Engineer: What surface does this nanobody cover on its target, a VRR-NUC domain-containing protein?

The target: MTKRVSIPTENQEQRALVKWLSLHPTLKDFFYKNNNEGKRTEAQTWNLKLMGLRPGVSDLFIPYPSKSGKYAGLWLEVKRAMNYPPSAKKSDSWVLQEIWIERMKTVGFDGHFCYGWIDGKEIIERYLLS

The starting nanobody: QVQLQESGGGLVQAGGSLRLSCTYSGQTSNIIIMGWFRQAPGKERETVATIHVKGGITQYADAVKGRFTISRDNAKDTVYLEMNSLKPEDTAVYYCASLTRSSSGIFNLNWGQGTQVTVSS

Analyst: A largely hydrophobic patch, with target F61 and W75 on strands, V107 on a helix, and loops carrying Y32, P63, P65, A72 and F109. Numbering is sequential along each chain, with no antibody scheme. All the structures here, and every verdict on binding, are computed rather than measured.

Engineer: True or false: with H52F in CDR2, the binder no longer binds as well as the starting design.

Analyst: True, it is predicted to bind less well. Binder H52 hydrogen-bonds to the backbone of target P63 and A72 and rests against both and P65. Phenylalanine keeps a ring but cannot make those bonds, which may be why no reliable pose emerges.

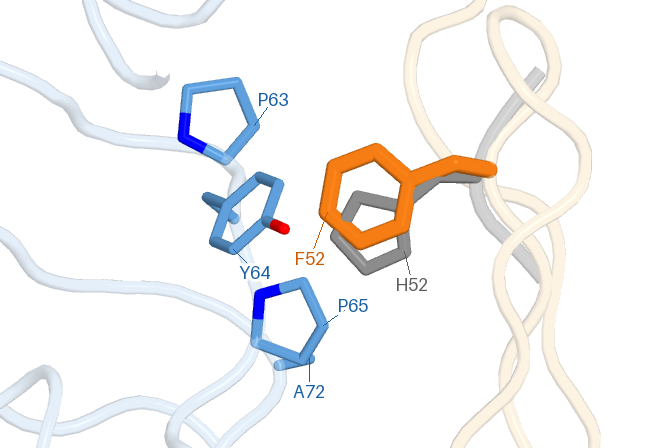
H52F overlaid on the parent's pose near target P63, Y64, P65 and A72, with the old side chain gray, the new one orange and target residues blue. Each close-up shows one of several predicted models, with close polar atoms joined by dashes; some don't hold up in repeat predictions, and the text doesn't count them.

Engineer: How would I32Y, in CDR1, change engagement with the target?

Analyst: It weakens predicted engagement. Binder I32 lies against target Y32 and P63, whereas the mutant has no dependable placement. Tyrosine may be too bulky for that spot.

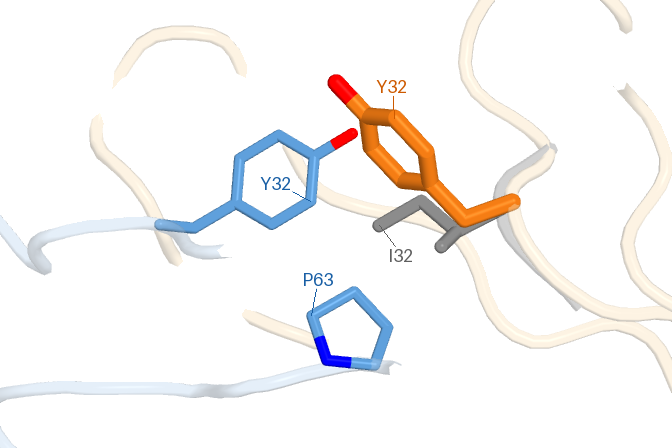
I32Y overlaid on the parent's pose, beside target Y32 and P63.

Engineer: Suppose S102F goes into CDR3. What happens to binding?

Analyst: It is expected to improve greatly. The serine has no stable contact, and the phenylalanine only grazes target M51. Elsewhere, binder S104 gains a hydrogen bond to the target's N35 backbone, and binder F107 and K54 pack against target N34 and D29 respectively. Binder R101 loses its bond to the target's K33 backbone. The gain may owe more to CDR3 settling differently than to the ring's own contact. This design becomes the parent.

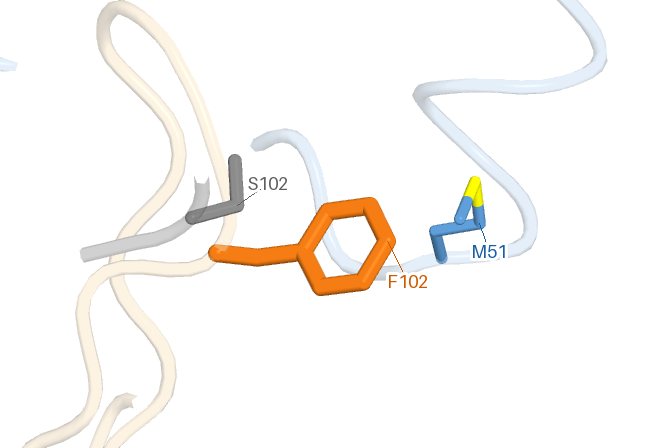
S102F with target M51.

Engineer: Tighter or looser after I32R/L109I, in CDR1 and CDR3?

Analyst: Much looser, by prediction. Binder I32 touches target Y32 and F61 in the parent, and binder L109 touches target V107. The mutant docks differently, with the arginine in a salt bridge to target E42 and the new isoleucine against target K49 and L50. A charge probably suits the original hydrophobic spot poorly, but the two mutations' effects cannot be separated.

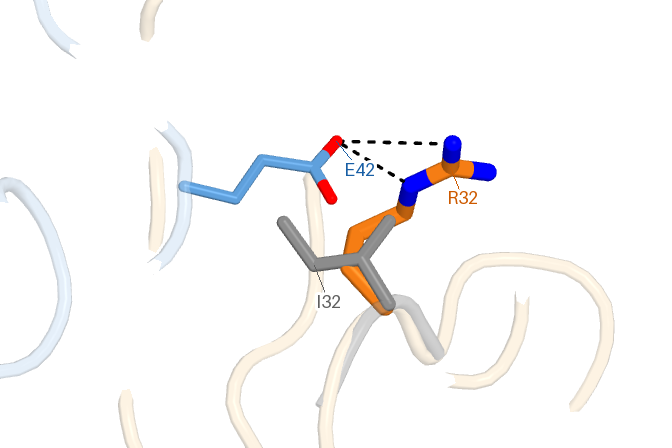
I32R with target E42.

Engineer: What's the binding outcome of F107Y, in CDR3?

Analyst: A large predicted reduction. Binder F107 nestles among target Y32, N34, V57, F61 and W75, and with tyrosine the complex is not confidently modelled. That mostly nonpolar pocket may offer the added hydroxyl neither room nor a partner.

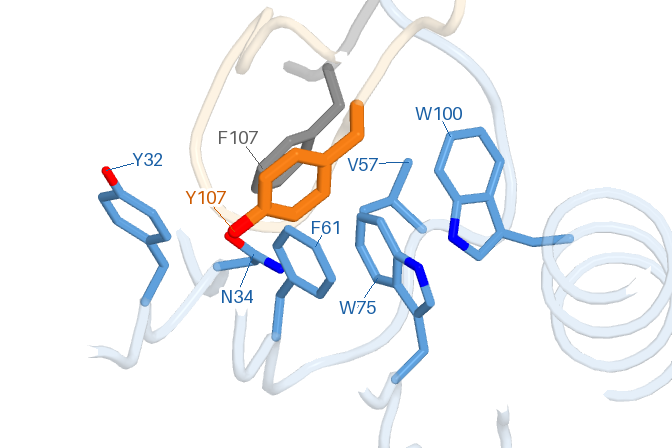
F107Y overlaid on the parent's pose, among target Y32, N34, V57, F61, W75 and W100.

Engineer: True or false: H52T leaves the binder binding less well than the parent.

Analyst: True, and by a wide margin in the prediction, with no trustworthy pose. Threonine can hydrogen-bond, but it is probably too short to reach the backbone of target P63 and A72 or cover P65 as histidine does.

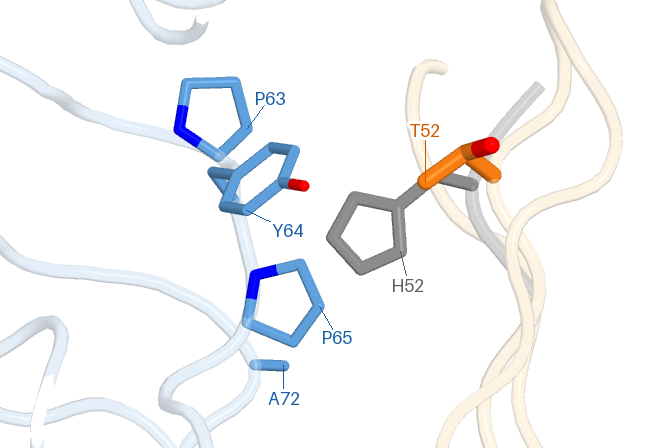
H52T overlaid on the parent's pose, near target P63, Y64, P65 and A72.

Engineer: What does L109F, in CDR3, do to engagement?

Analyst: It strengthens it in the model. Leucine touches only target V107, while phenylalanine keeps that contact and reaches the target's own F109. The larger ring plausibly covers more hydrophobic surface. This mutation joins S102F in the parent.

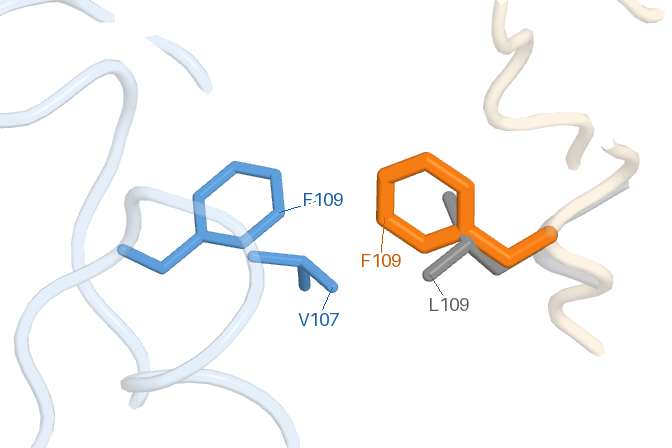
L109F with target V107 and F109.

Engineer: Suppose we introduce N108H/F109S, both in CDR3. What follows?

Analyst: Predicted binding weakens sharply. In the parent, binder N108 brushes target M51, G52 and R54, and binder F109 lies against target V107 and F109. The mutant finds no convincing pose. Trading the ring for a small polar serine is a plausible cause, though the histidine may contribute.

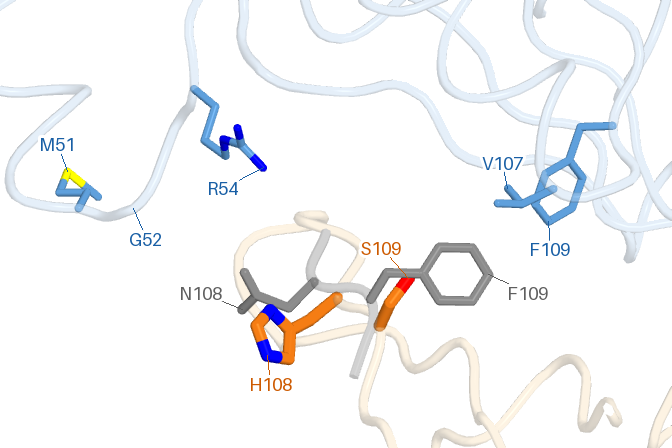
N108H/F109S with target M51, G52, R54, V107 and F109.

Engineer: Is binding tighter or looser with H52Y/F107T?

Analyst: It is computed to be far looser, and the placement is uncertain. Tyrosine is unlikely to reproduce histidine's bonds to the backbone of target P63 and A72. Threonine would leave much of the space by target V57, F61 and W75 unfilled. Either could account for the drop.

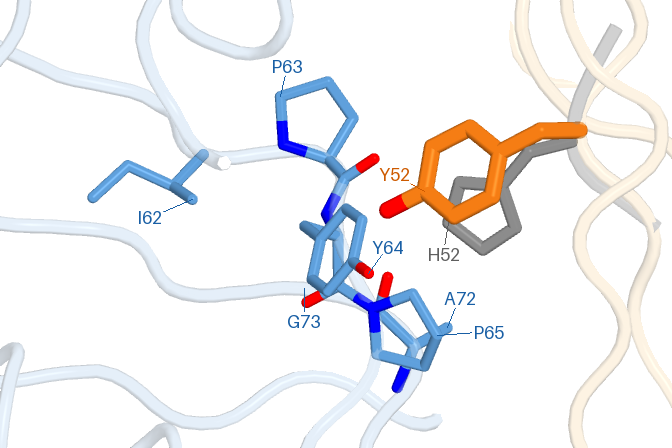
H52Y overlaid on the parent's pose, near target I62, P63, Y64, P65, A72 and G73.

Engineer: What's the outcome of I33L, in CDR1?

Analyst: A reduction in predicted binding. Isoleucine packs against target F109, while leucine only skims it and target A72. Binder H52 also loses its bond and packing with target A72, and binder K54 its bond to the target's D29 backbone. In this parent, the changed branching seems to disturb neighbouring CDR2.

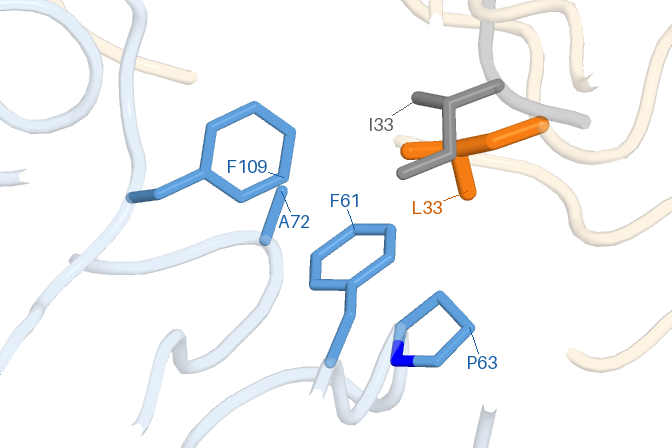
I33L with target F61, P63, A72 and F109.

Engineer: True or false: H52I makes a weaker binder than the parent.

Analyst: True, a much weaker one is predicted, with no settled pose. Isoleucine offers hydrophobic bulk for target P63 and P65, but no side-chain hydrogen bonds. Taken together, the replacements suggest this site needs histidine's combination of reach, flat shape and polar nitrogens.

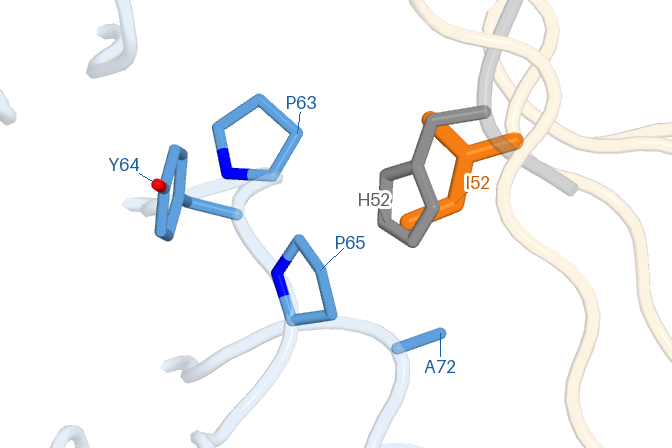
H52I with target P63, Y64, P65 and A72.

Engineer: How does T50N, in CDR2, affect engagement?

Analyst: Modelled engagement weakens. Threonine packs against target A72, which the more polar asparagine hardly reaches. Binder I32 picks up target P63, but binder I106 loses target G52. In this parent, the lost packing may outweigh that gain.

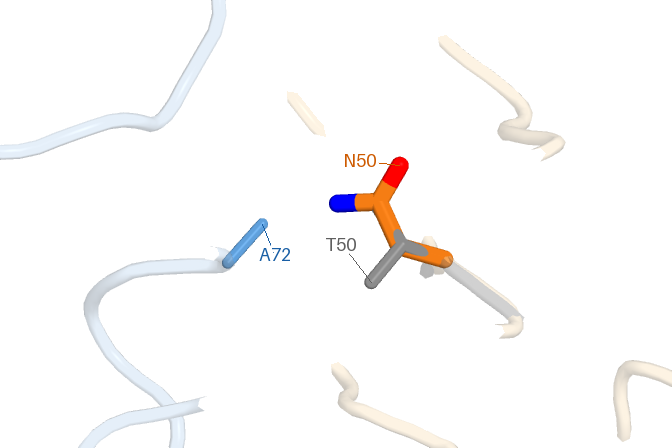
T50N with target A72.

Engineer: Suppose CDR3 takes G105K. What happens?

Analyst: Binding is expected to weaken. The glycine's backbone hydrogen-bonds to target N34. Lysine instead lies along target N34, N35 and V57 and bonds to the V57 backbone, while binder F107 gains target W100. These added contacts don't explain the decline. Perhaps the loop needs glycine's flexibility, or the charge is costly to bury.

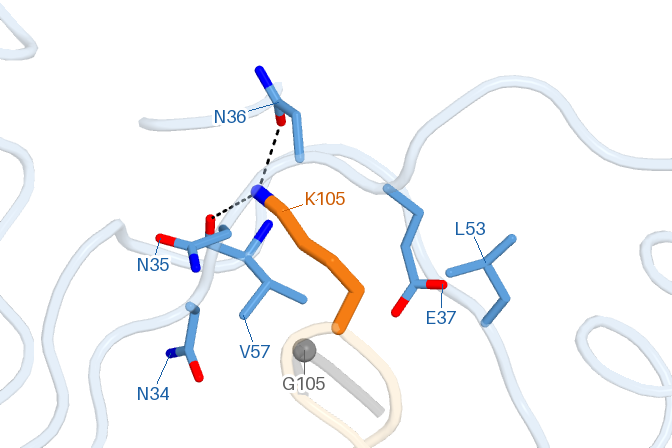
G105K with target N34, N35, N36, E37, L53 and V57.

Engineer: Tighter or looser after N108G?

Analyst: Far looser, as predicted. Asparagine has light contact with target M51, G52 and R54, and glycine just brushes target L53. Binder F102 gains target L53, but binder S104 and G105 lose their hydrogen bonds to target N35 and N34, and binder I106 leaves target G52. I infer that N108 helps hold CDR3 in shape.

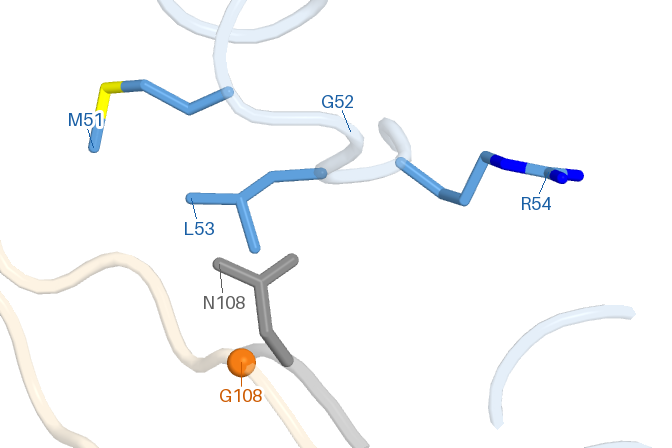
N108G with target M51, G52, L53 and R54.

Engineer: And the binding outcome of I33L/T50N together?

Analyst: A predicted improvement, although each mutation alone sets the same parent back. Binder L33 now packs against target F109 as isoleucine does, and binder N50 still has only glancing contact with target A72. The contacts don't explain the gain, though the two side chains may accommodate each other. Both are kept.

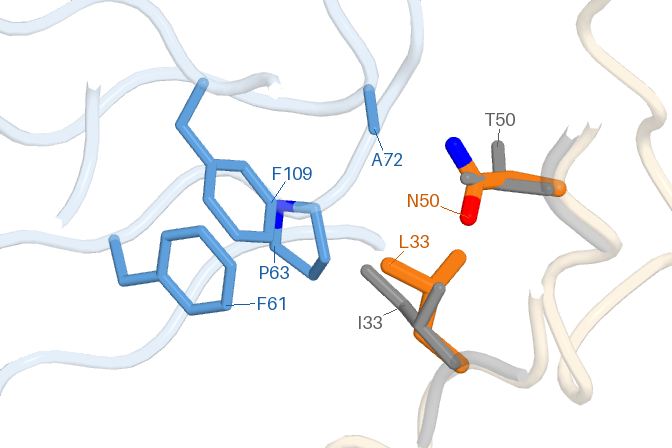
I33L/T50N with target F61, P63, A72 and F109.

Engineer: Which design is best overall?

Analyst: The one carrying I33L/T50N/S102F/L109F. It is predicted to bind far better than the start, with moderate confidence in the modelled interface.

Its sequence: QVQLQESGGGLVQAGGSLRLSCTYSGQTSNIILMGWFRQAPGKERETVANIHVKGGITQYADAVKGRFTISRDNAKDTVYLEMNSLKPEDTAVYYCASLTRFSSGIFNFNWGQGTQVTVSS

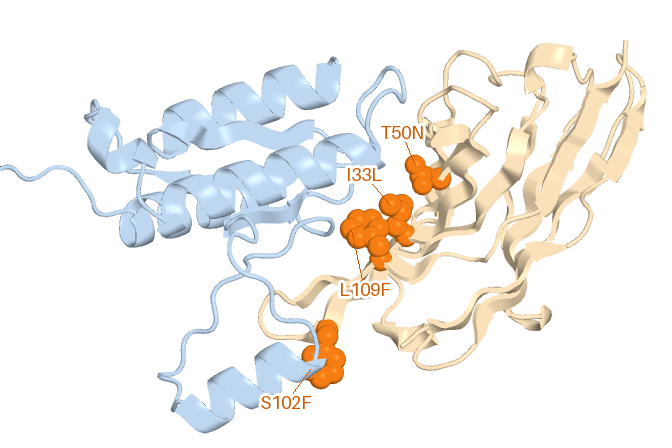
The final complex, with the target pale blue, the binder pale orange and the side chains that differ from the start as orange spheres.

Engineer: So what does this target want from a binder?

Analyst: The predictions favor histidine at binder position 52, bonding to the backbone of target P63 and A72, and phenylalanine at binder 107, against target V57, F61 and W75. They also favor phenylalanine at binder 102, by target M51, and at binder 109, over target M104, V107 and F109. Isoleucine suits binder 32, while G105 and N108 appear to support the shape of CDR3. Binder L33 and N50 are favored only as a pair.

They argue against replacing binder H52, putting tyrosine at binder 32 or 107, lysine at 105 or glycine at 108. Arginine at 32, threonine at 107 and serine at 109 are also suspect, though each appears only alongside another mutation.